The surface this binder covers is a mostly helical patch on a response regulator from Eubacteriales, where leucines and aromatic side chains lie among asparagines and a few charged groups. The binder is an antibody Fv.

The target sequence is: MNILVIDNDPAELERLTACLQEKGADVKVTAFTDPLLAVKYGYNNPVDVVYAKTDMRGLGGEDVARLLRNIHPDIRIELQDT

The starting design is: VH: EVQLVESGGGLVQPGRSLRLSCAASGFTISNYAMHWARQVPGKGLEWVSGINAEIGHTEYADSVKGRFAMSRDNAKNSLYLEMNSLRTEDTALYYCAKEIGSIDSEEYGGMDVWGQGTTVTVSS VL: DIQMTQSPSSLSASVGDRVTITCRASQSVYSSLSWYQQKPGKAPKLLINSASTLQSGVPPWFSGSGSGTDFTLTISSLQPEDFATYYCQQDLAFPYTFGQGTKVEIK

Computed backbone of the complex, before any changes:
């Protein structure tokens, strides 16, 4: 399972990443503080699930979801609030 | 040295087909998004199509969608553009280009390597 | 589709002049904007990606700025080798789109 995690706050990003990696040995977590880098990564790599903060600098979680669904129509999006 | 070389251009009649090739050297083509762009002499650049790195998803400009098909052959490290139902407005110099941003890149966007192009002329 | 509009379409300038080319997107492209230089008979050359990141080997008198919808390419002191056509391109979303180009000519 390929998981993409996006949060401008590095501490929150690290915490969520660690939590998600404990879900199983077959989980690969890739983390970004920059949502635009995350979208570009998702354009070029397998992604099954995205955990993204709803409000982020520049590009919010709903915009990430919209952009990534164009490439990954079956992607699961988990928007995170404060 | 990183290099892209296009080939397969020529003179064809409207309604016919042509296949363009782009041979890459100095990098692994499947690690990068790759693109075709075209330019009518004396005119601006037009993005034609793109293929994503590992996923291999293709997208097309509206002007060519349904007529052109982009693909790659990783074993030959080559990119292809199958052009069907050609029209006079498809006449242009065709470039292939490599986008920045491999799987592990901290950079994104921009086409940093271009070929010299291959000319396609569609004329009766 | 996201449309990119460059201004001006052409300009004449002297060596040493400060040249400013603008590019406007029909909707926000955030920082996902590249600038290219093209000389007659040659392939385009990437100057700037991510709105402001200067590519290796590009002269330091080029700079890019802007985000969202409004972007600027600045040539702080125009050199003889800088007479060319310049294009912006958005790479936020497919289909990628170029601006129509800005031709910079010697006065």
């Amino acid at each position: 399972m390929n998981i993409l995690v996006i949060d401008n706050d590095p501490a929150e990003l690290e915490r969520l990443t660690a939590c998600l990696q404990e879900k199983g040995a077959d989980v690969k977590v890739t983390a970004f503080t920059d949502p635009l880098l995350a979208v570009k990564y998702g354009y070029n790599n397998p992604v099954d699930v995205v955990y993204a903060k709803t409000d982020m600098r520049g590009l919010g979680g709903e915009d990430v979801a919209r952009l990534l669904r164009n490439i990954h129509p079956d992607i699961r999006i988990e928007l995170q609030d404060t | 040295e990183v290099q892209l070389v296009e080939s397969g251009g020529g003179l064809v009649q409207p309604g016919r087909s042509l296949r363009l090739s782009c041979a890459a050297s100095g990098f692994t083509i499947s690690n990068y998004a790759m693109h075709w762009a075209r330019q009518v002499p004396g005119k601006g650049l037009e993005w034609v199509s793109g293929i994503n790195a590992e996923i291999g998803h293709t997208e097309y400009a509206d002007s060519v969608k349904g007529r052109f098909a982009m693909s790659r052959d990783n074993a030959k490290n080559s990119l292809y553009l199958e052009m069907n139902s050609l029209r006079t407005e498809d006449t242009a110099l065709y470039y292939c280009a490599k986008e920045i941003g491999s799987i592990d890149s901290e950079e994104y966007g921009g086409m940093d390597v271009w070929g010299q192009g291959t000319t396609v002329t569609v004329s009766s | 589709d996201i449309q990119m509009t460059q201004s001006p379409s052409s300009l004449s300038a002297s060596v040493g002049d400060r040249v400013t080319i603008t590019c406007r997107a029909s909707q926000s492209v955030y920082s996902s904007l590249s600038w290219y230089q093209q000389k007659p008979g040659k392939a385009p050359k990437l100057l700037i990606n991510s709105a402001s990141t200067l590519q290796s080997g590009v002269p330091p008198w080029f700079s890019g700025s802007g985000s969202g919808t409004d972007f600027t390419l600045t040539i702080s002191s125009l050199q003889p080798e800088d007479f060319a056509t310049y294009y912006c391109q958005q790479d936020l979303a497919f289909p990628y789109t170029f601006g129509q180009g800005t031709k910079v000519e010697i006065k």

Binder residues are marked HC for the heavy chain or LC for the light, and unmarked residues belong to the target. Numbering is sequential along each chain, with no antibody scheme applied. Every structure and every verdict on binding here comes from computation, and none from experiment. Each round makes an edit to the reference, meaning the best design so far, and is judged against it.

What happens with serine in place of LC Leu92? This CDR-L3 leucine rests against Leu67, and its backbone hydrogen bonds to Tyr43. Predicted binding is far weaker, so the starting design remains the reference. The variant cannot be placed reliably on the target, but a small polar side chain plausibly leaves Leu67 without its hydrophobic partner.

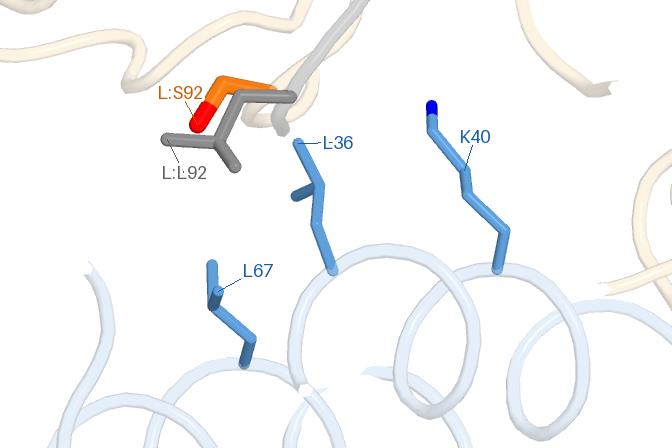
Serine (orange) in place of LC Leu92 (gray) is laid onto the earlier pose, with target Leu36, Lys40 and Leu67 in blue. These views use one predicted model apiece and draw its polar contacts as dashes; some don't hold up in repeat predictions, and the text doesn't count them.

How does glutamate in place of LC Tyr96 fare? The tyrosine, also in CDR-L3, only grazes Lys40. Predicted binding is about the same, and the edit is not kept. The glutamate finds no steady partner, despite the lysine nearby. Elsewhere LC Phe94 gains contact with Tyr43, while HC Glu54 loses its backbone hydrogen bond with Asn44 and HC Ile55 leaves His72.

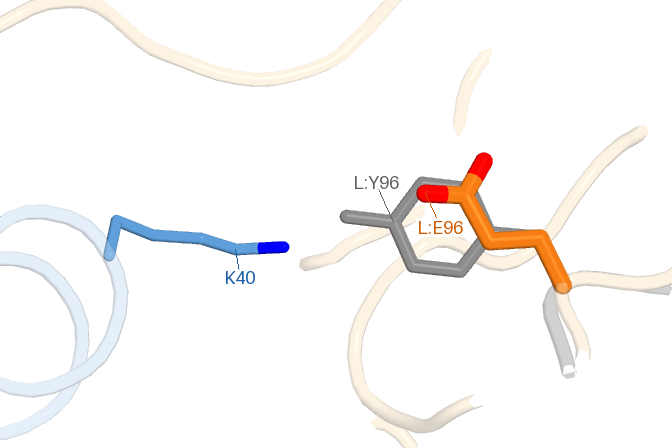
Glutamate in place of LC Tyr96 is shown with target Lys40.

What about tryptophan in place of LC Leu92? Again the edit replaces the leucine that meets Leu67 and Tyr43. The variant is predicted to bind far more weakly and is dropped, with no trustworthy model of its complex. Since both a smaller and a larger residue do badly, the site probably needs a hydrophobic group close to leucine in size and shape.

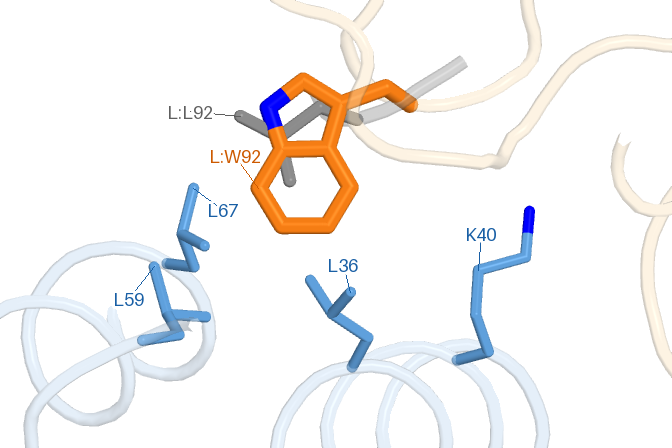
Tryptophan in place of LC Leu92 is shown with target Leu36, Lys40, Leu59 and Leu67.

What does asparagine in place of HC Glu54 do? This CDR-H2 glutamate shares a backbone-to-backbone hydrogen bond with Asn44. The edit is expected to help, and the variant becomes the reference. The asparagine only brushes Asn44 and Asn45, while LC Phe94 gains Tyr43 and HC Ile55 loses His72. These contacts do not explain the gain, though shedding a negative charge at the interface may contribute.

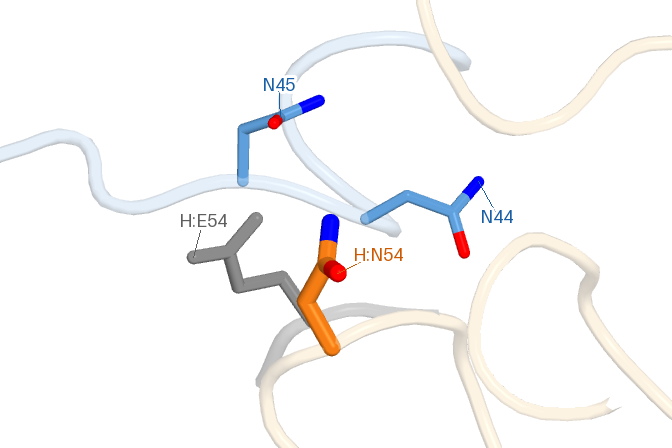
Asparagine in place of HC Glu54 appears beside target Asn44 and Asn45.

And proline in place of HC Ala53? The alanine sits against Asn44 and hydrogen bonds to it through the backbone. This variant underperforms in silico and is set aside. Proline still touches Asn44, but the hydrogen bond is gone, as is the contact between HC Ile55 and Asn44. Proline lacks a backbone NH and restricts a loop's shape, and either could account for the loss.

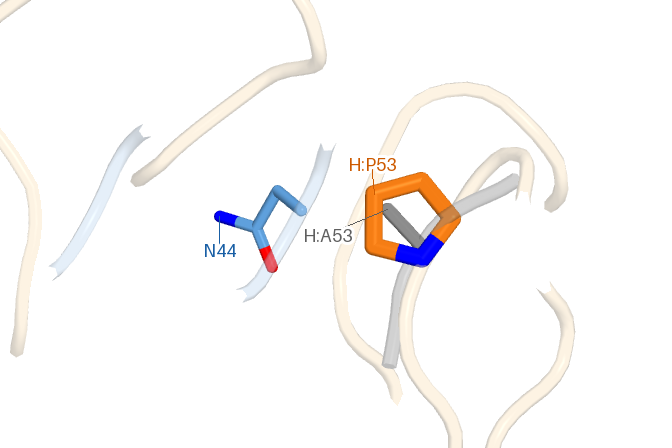
Proline in place of HC Ala53 appears beside target Asn44.

What comes of asparagine in place of HC Ser105? This CDR-H3 serine makes only glancing contact with Leu37. The prediction is essentially unchanged, and the reference stands. The asparagine skims Ala31, Phe32 and Leu37, and LC Ser32 gains a hydrogen bond to Lys40. Neither polar residue seems to engage this hydrophobic patch closely enough to matter.

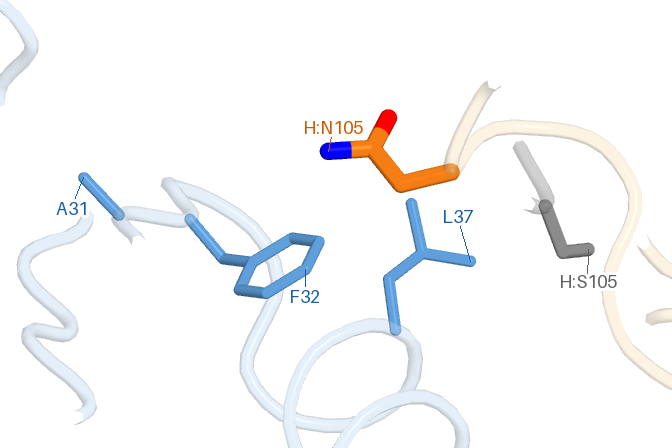
Asparagine in place of HC Ser105 is drawn with target Ala31, Phe32 and Leu37.

How does aspartate in place of HC Tyr108 compare? The CDR-H3 tyrosine lies across Leu36 and Leu37. The edit is expected to hurt badly and is discarded. The aspartate makes just a faint contact with Lys40. The likely cost is the loss of a broad ring over the two leucines, which a short, charged side chain cannot cover.

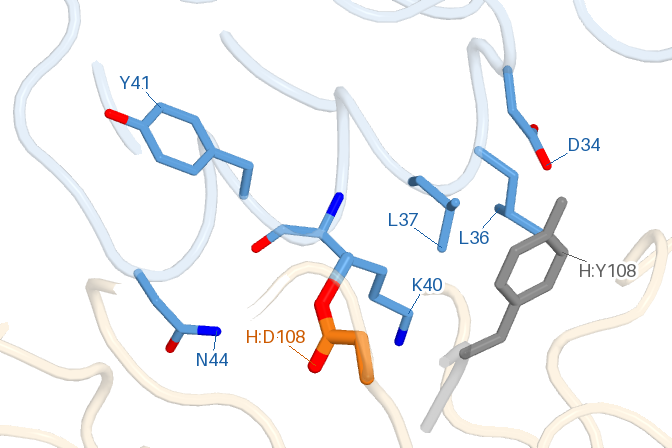
Aspartate in place of HC Tyr108 is drawn with target Asp34, Leu36, Leu37, Lys40, Tyr41 and Asn44.

What follows from asparagine in place of HC Ser102? This CDR-H3 serine has no lasting contact with the target. The two designs perform alike in silico, so serine stays. The asparagine does not reach the target either, which is probably why the exchange makes little difference.

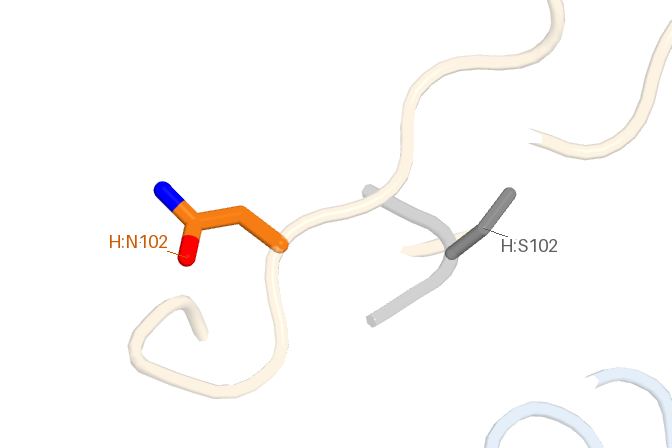
Asparagine in place of HC Ser102 is shown with the old binder laid onto the new pose and no target residue near enough to draw.

What is the effect of serine in place of HC Asn52? The CDR-H2 asparagine hydrogen bonds to the backbone of Tyr43. Predicted binding is stronger, and the edit joins HC Asn54 in the reference. Serine keeps that bond and also nestles against Asn44. HC Ile55 gains a backbone-to-backbone hydrogen bond with Asn44 and a contact with Pro46, and LC Tyr30 gains a hydrogen bond to Asp63. The shorter side chain may let the loop settle closer to the end of the target helix.

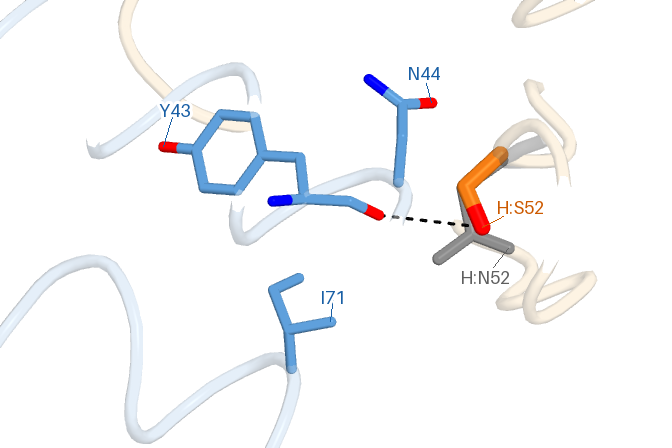
Serine in place of HC Asn52 is shown with target Tyr43, Asn44 and Ile71.

How about leucine in place of LC Phe94? This CDR-L3 ring leans on Tyr43 and Ile71. Predicted binding holds roughly level, and the edit is not adopted. Leucine touches both residues only lightly, suggesting that close aromatic packing here is not essential.

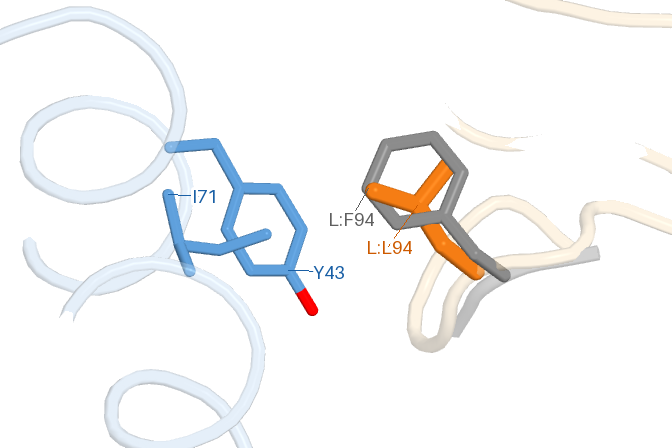
Leucine in place of LC Phe94 appears with target Tyr43 and Ile71.

What happens with valine in place of HC Ile103? The isoleucine, in CDR-H3, just reaches Tyr41 and Asn45. The edit is expected to be neutral and is left out. The shorter valine has no steady target contact, so those light touches were probably worth little.

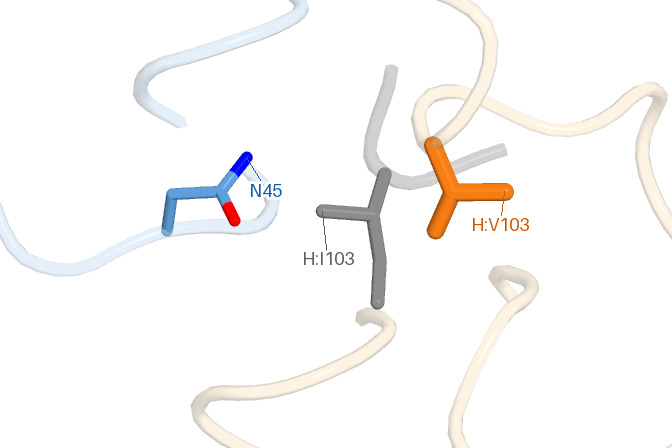
Valine in place of HC Ile103 appears with target Asn45.

What does asparagine in place of LC Asp91 do? This CDR-L3 aspartate holds Lys40 through a salt bridge and a backbone hydrogen bond. Predicted binding is about the same, and the reference keeps aspartate. The neutral asparagine scarcely meets Lys40, so the contacts do not explain the tie. One possibility is that the salt bridge repays little more than the cost of stripping water from its charges.

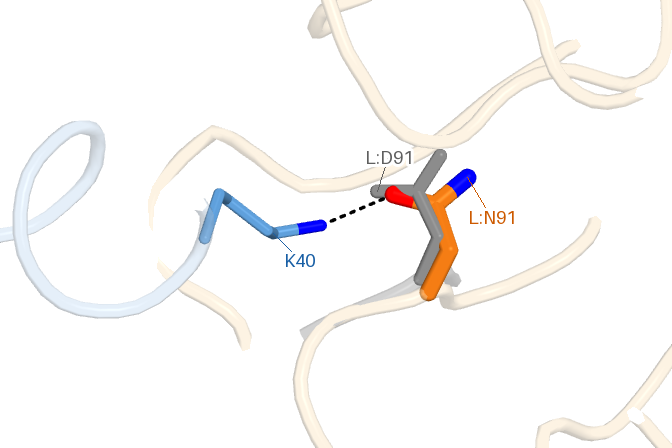
Asparagine in place of LC Asp91 is drawn with target Lys40.

And leucine in place of HC Ile103? The isoleucine still lies at the fringe of Tyr41 and Asn45. The variant matches the reference in silico and is not carried forward. Leucine does settle against Phe32 and Tyr41, a reminder that added contact in a model need not improve predicted binding.

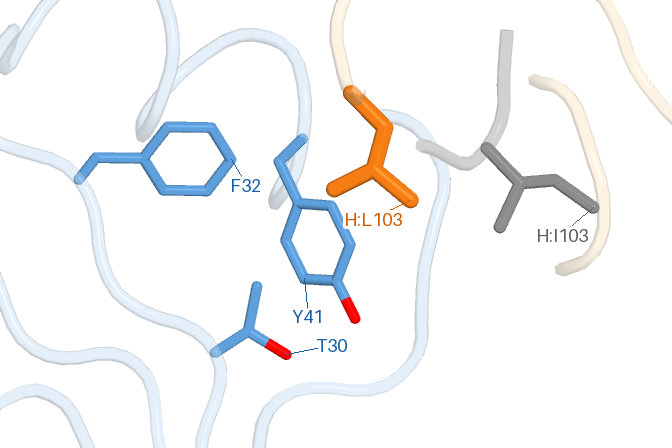
Leucine in place of HC Ile103 is drawn with target Thr30, Phe32 and Tyr41, with the old binder laid onto the new pose.

How does valine in place of HC Glu106 fare? This CDR-H3 glutamate only grazes Leu37. The variant is predicted to bind more tightly and becomes the reference, retaining HC Ser52 and HC Asn54. Valine fits against Phe32, Leu37 and Tyr41. Nearby, HC Tyr108 gives up contact with Lys40 to rest on Asp34 and hydrogen bond to it. A compact nonpolar side chain probably suits this hydrophobic patch better than a carboxylate does.

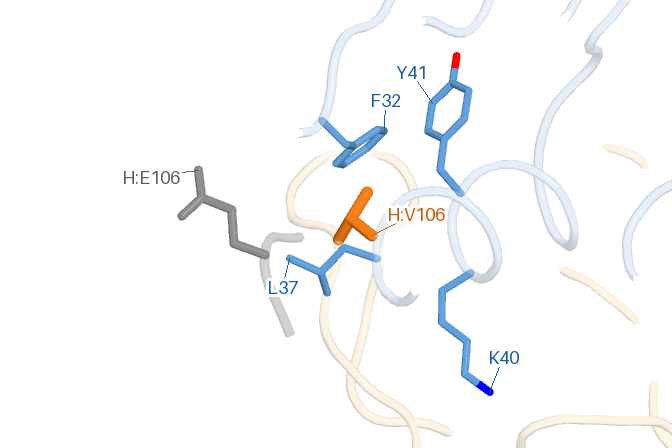
Valine in place of HC Glu106 is shown with target Phe32, Leu37, Lys40 and Tyr41.

What does valine in place of HC Ile103 do in this new setting? The isoleucine now brushes only Asn45. Predicted binding again hardly moves, and isoleucine stays. Valine makes the same slight contact, so this position appears indifferent among the aliphatic residues tried.

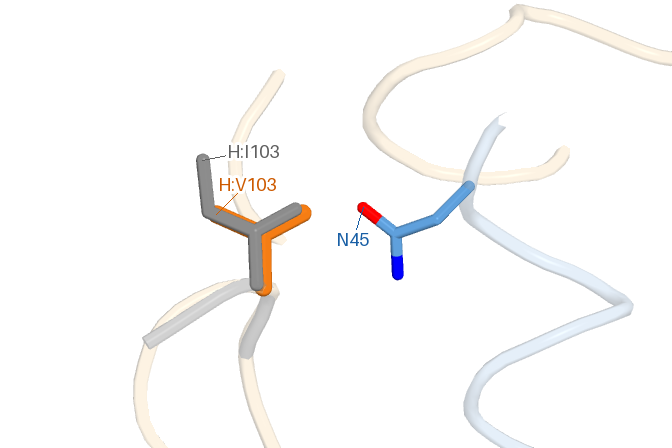
Valine in place of HC Ile103 is shown beside target Asn45.

What about glycine in place of HC Ala53? The alanine still touches Asn44 and bonds to it through the backbone. The edit is expected neither to help nor to hurt, and it is not kept. Glycine loses the packing but preserves the hydrogen bond, while HC Asn54 gains packing against Asn45 and HC Val106 against Lys40. Taken with the proline result, this suggests that the backbone matters more here than the methyl group.

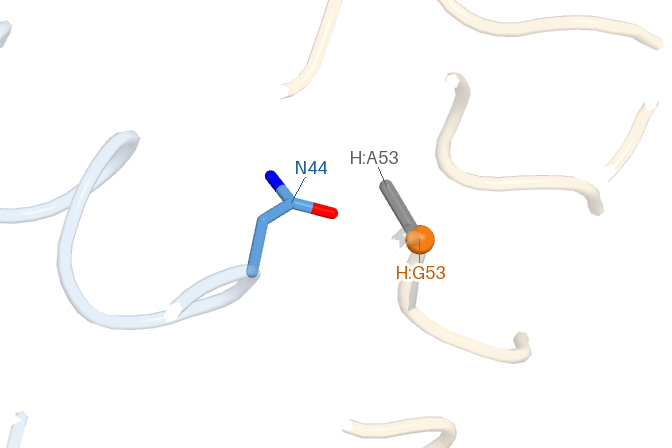
Glycine in place of HC Ala53 appears with target Asn44.

What comes of phenylalanine in place of HC Asn54? In the current reference, the asparagine pairs its backbone with that of Asn44 and hydrogen bonds to Asn45. Predicted binding is weaker, so asparagine remains. The ring lies against both target asparagines without making either bond, and HC Val106 loses its hold on Phe32, Leu37 and Tyr41. The added bulk may shift the binder enough to disturb another loop.

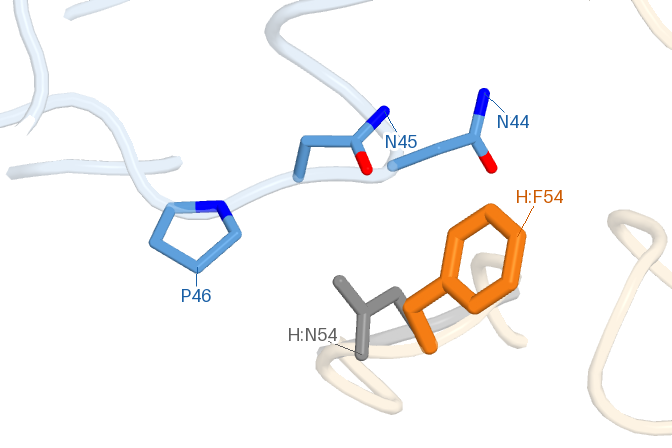
Phenylalanine in place of HC Asn54 appears with target Asn44, Asn45 and Pro46.

How does proline in place of HC Val106 compare? The valine contacts Phe32, Leu37 and Tyr41. The variant is predicted to bind about as tightly, and the reference is unchanged. Proline retains only the contact with Phe32. The earlier gain at this position may therefore owe more to exchanging a charge for a small nonpolar group than to valine's exact fit.

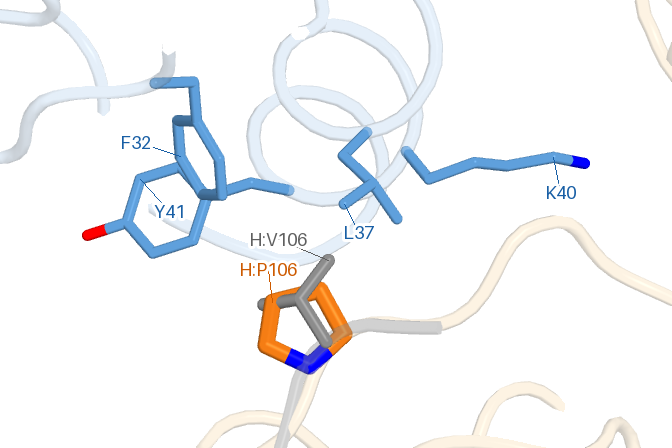
Proline in place of HC Val106 is drawn with target Phe32, Leu37, Lys40 and Tyr41.

Which design comes out best overall? It has serine in place of HC Asn52, asparagine in place of HC Glu54 and valine in place of HC Glu106, with the light chain unchanged. It far outperforms the starting design in silico, and its interface is modelled with confidence.

Its sequence is: VH: EVQLVESGGGLVQPGRSLRLSCAASGFTISNYAMHWARQVPGKGLEWVSGISANIGHTEYADSVKGRFAMSRDNAKNSLYLEMNSLRTEDTALYYCAKEIGSIDSVEYGGMDVWGQGTTVTVSS VL: DIQMTQSPSSLSASVGDRVTITCRASQSVYSSLSWYQQKPGKAPKLLINSASTLQSGVPPWFSGSGSGTDFTLTISSLQPEDFATYYCQQDLAFPYTFGQGTKVEIK

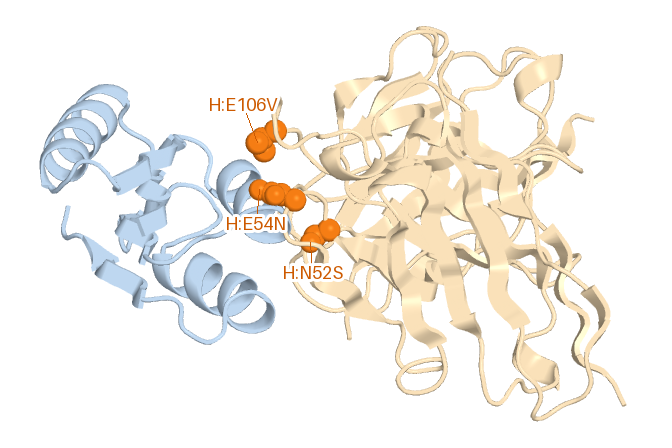
The whole final complex is shown with the target in pale blue, the binder in pale orange and the side chains that differ from the start as orange spheres.

What, then, does this target want from a binder? The predictions favor well-fitted hydrophobic cover on its helices, above all LC Leu92 against Leu67 and HC Tyr108 over Leu36 and Leu37. They also favor a small nonpolar residue, valine or proline, at HC position 106 facing Phe32. Along Tyr43 to Pro46, they favor a close, hydrogen-bonded CDR-H2, with serine at HC position 52, alanine or glycine at HC position 53 and a neutral, polar asparagine at HC position 54.

In the final model, Lys40 is held by HC Glu99, LC Asp91 and LC Tyr96, although single edits to the latter two left predicted binding level in earlier designs. LC position 94 and HC positions 102, 103 and 105 likewise tolerate the modest exchanges tried. What the predictions disfavor is a small polar or much bulkier residue at LC position 92, a short acid at HC position 108, proline at HC position 53, a large ring at HC position 54, and glutamate at HC position 54 or 106.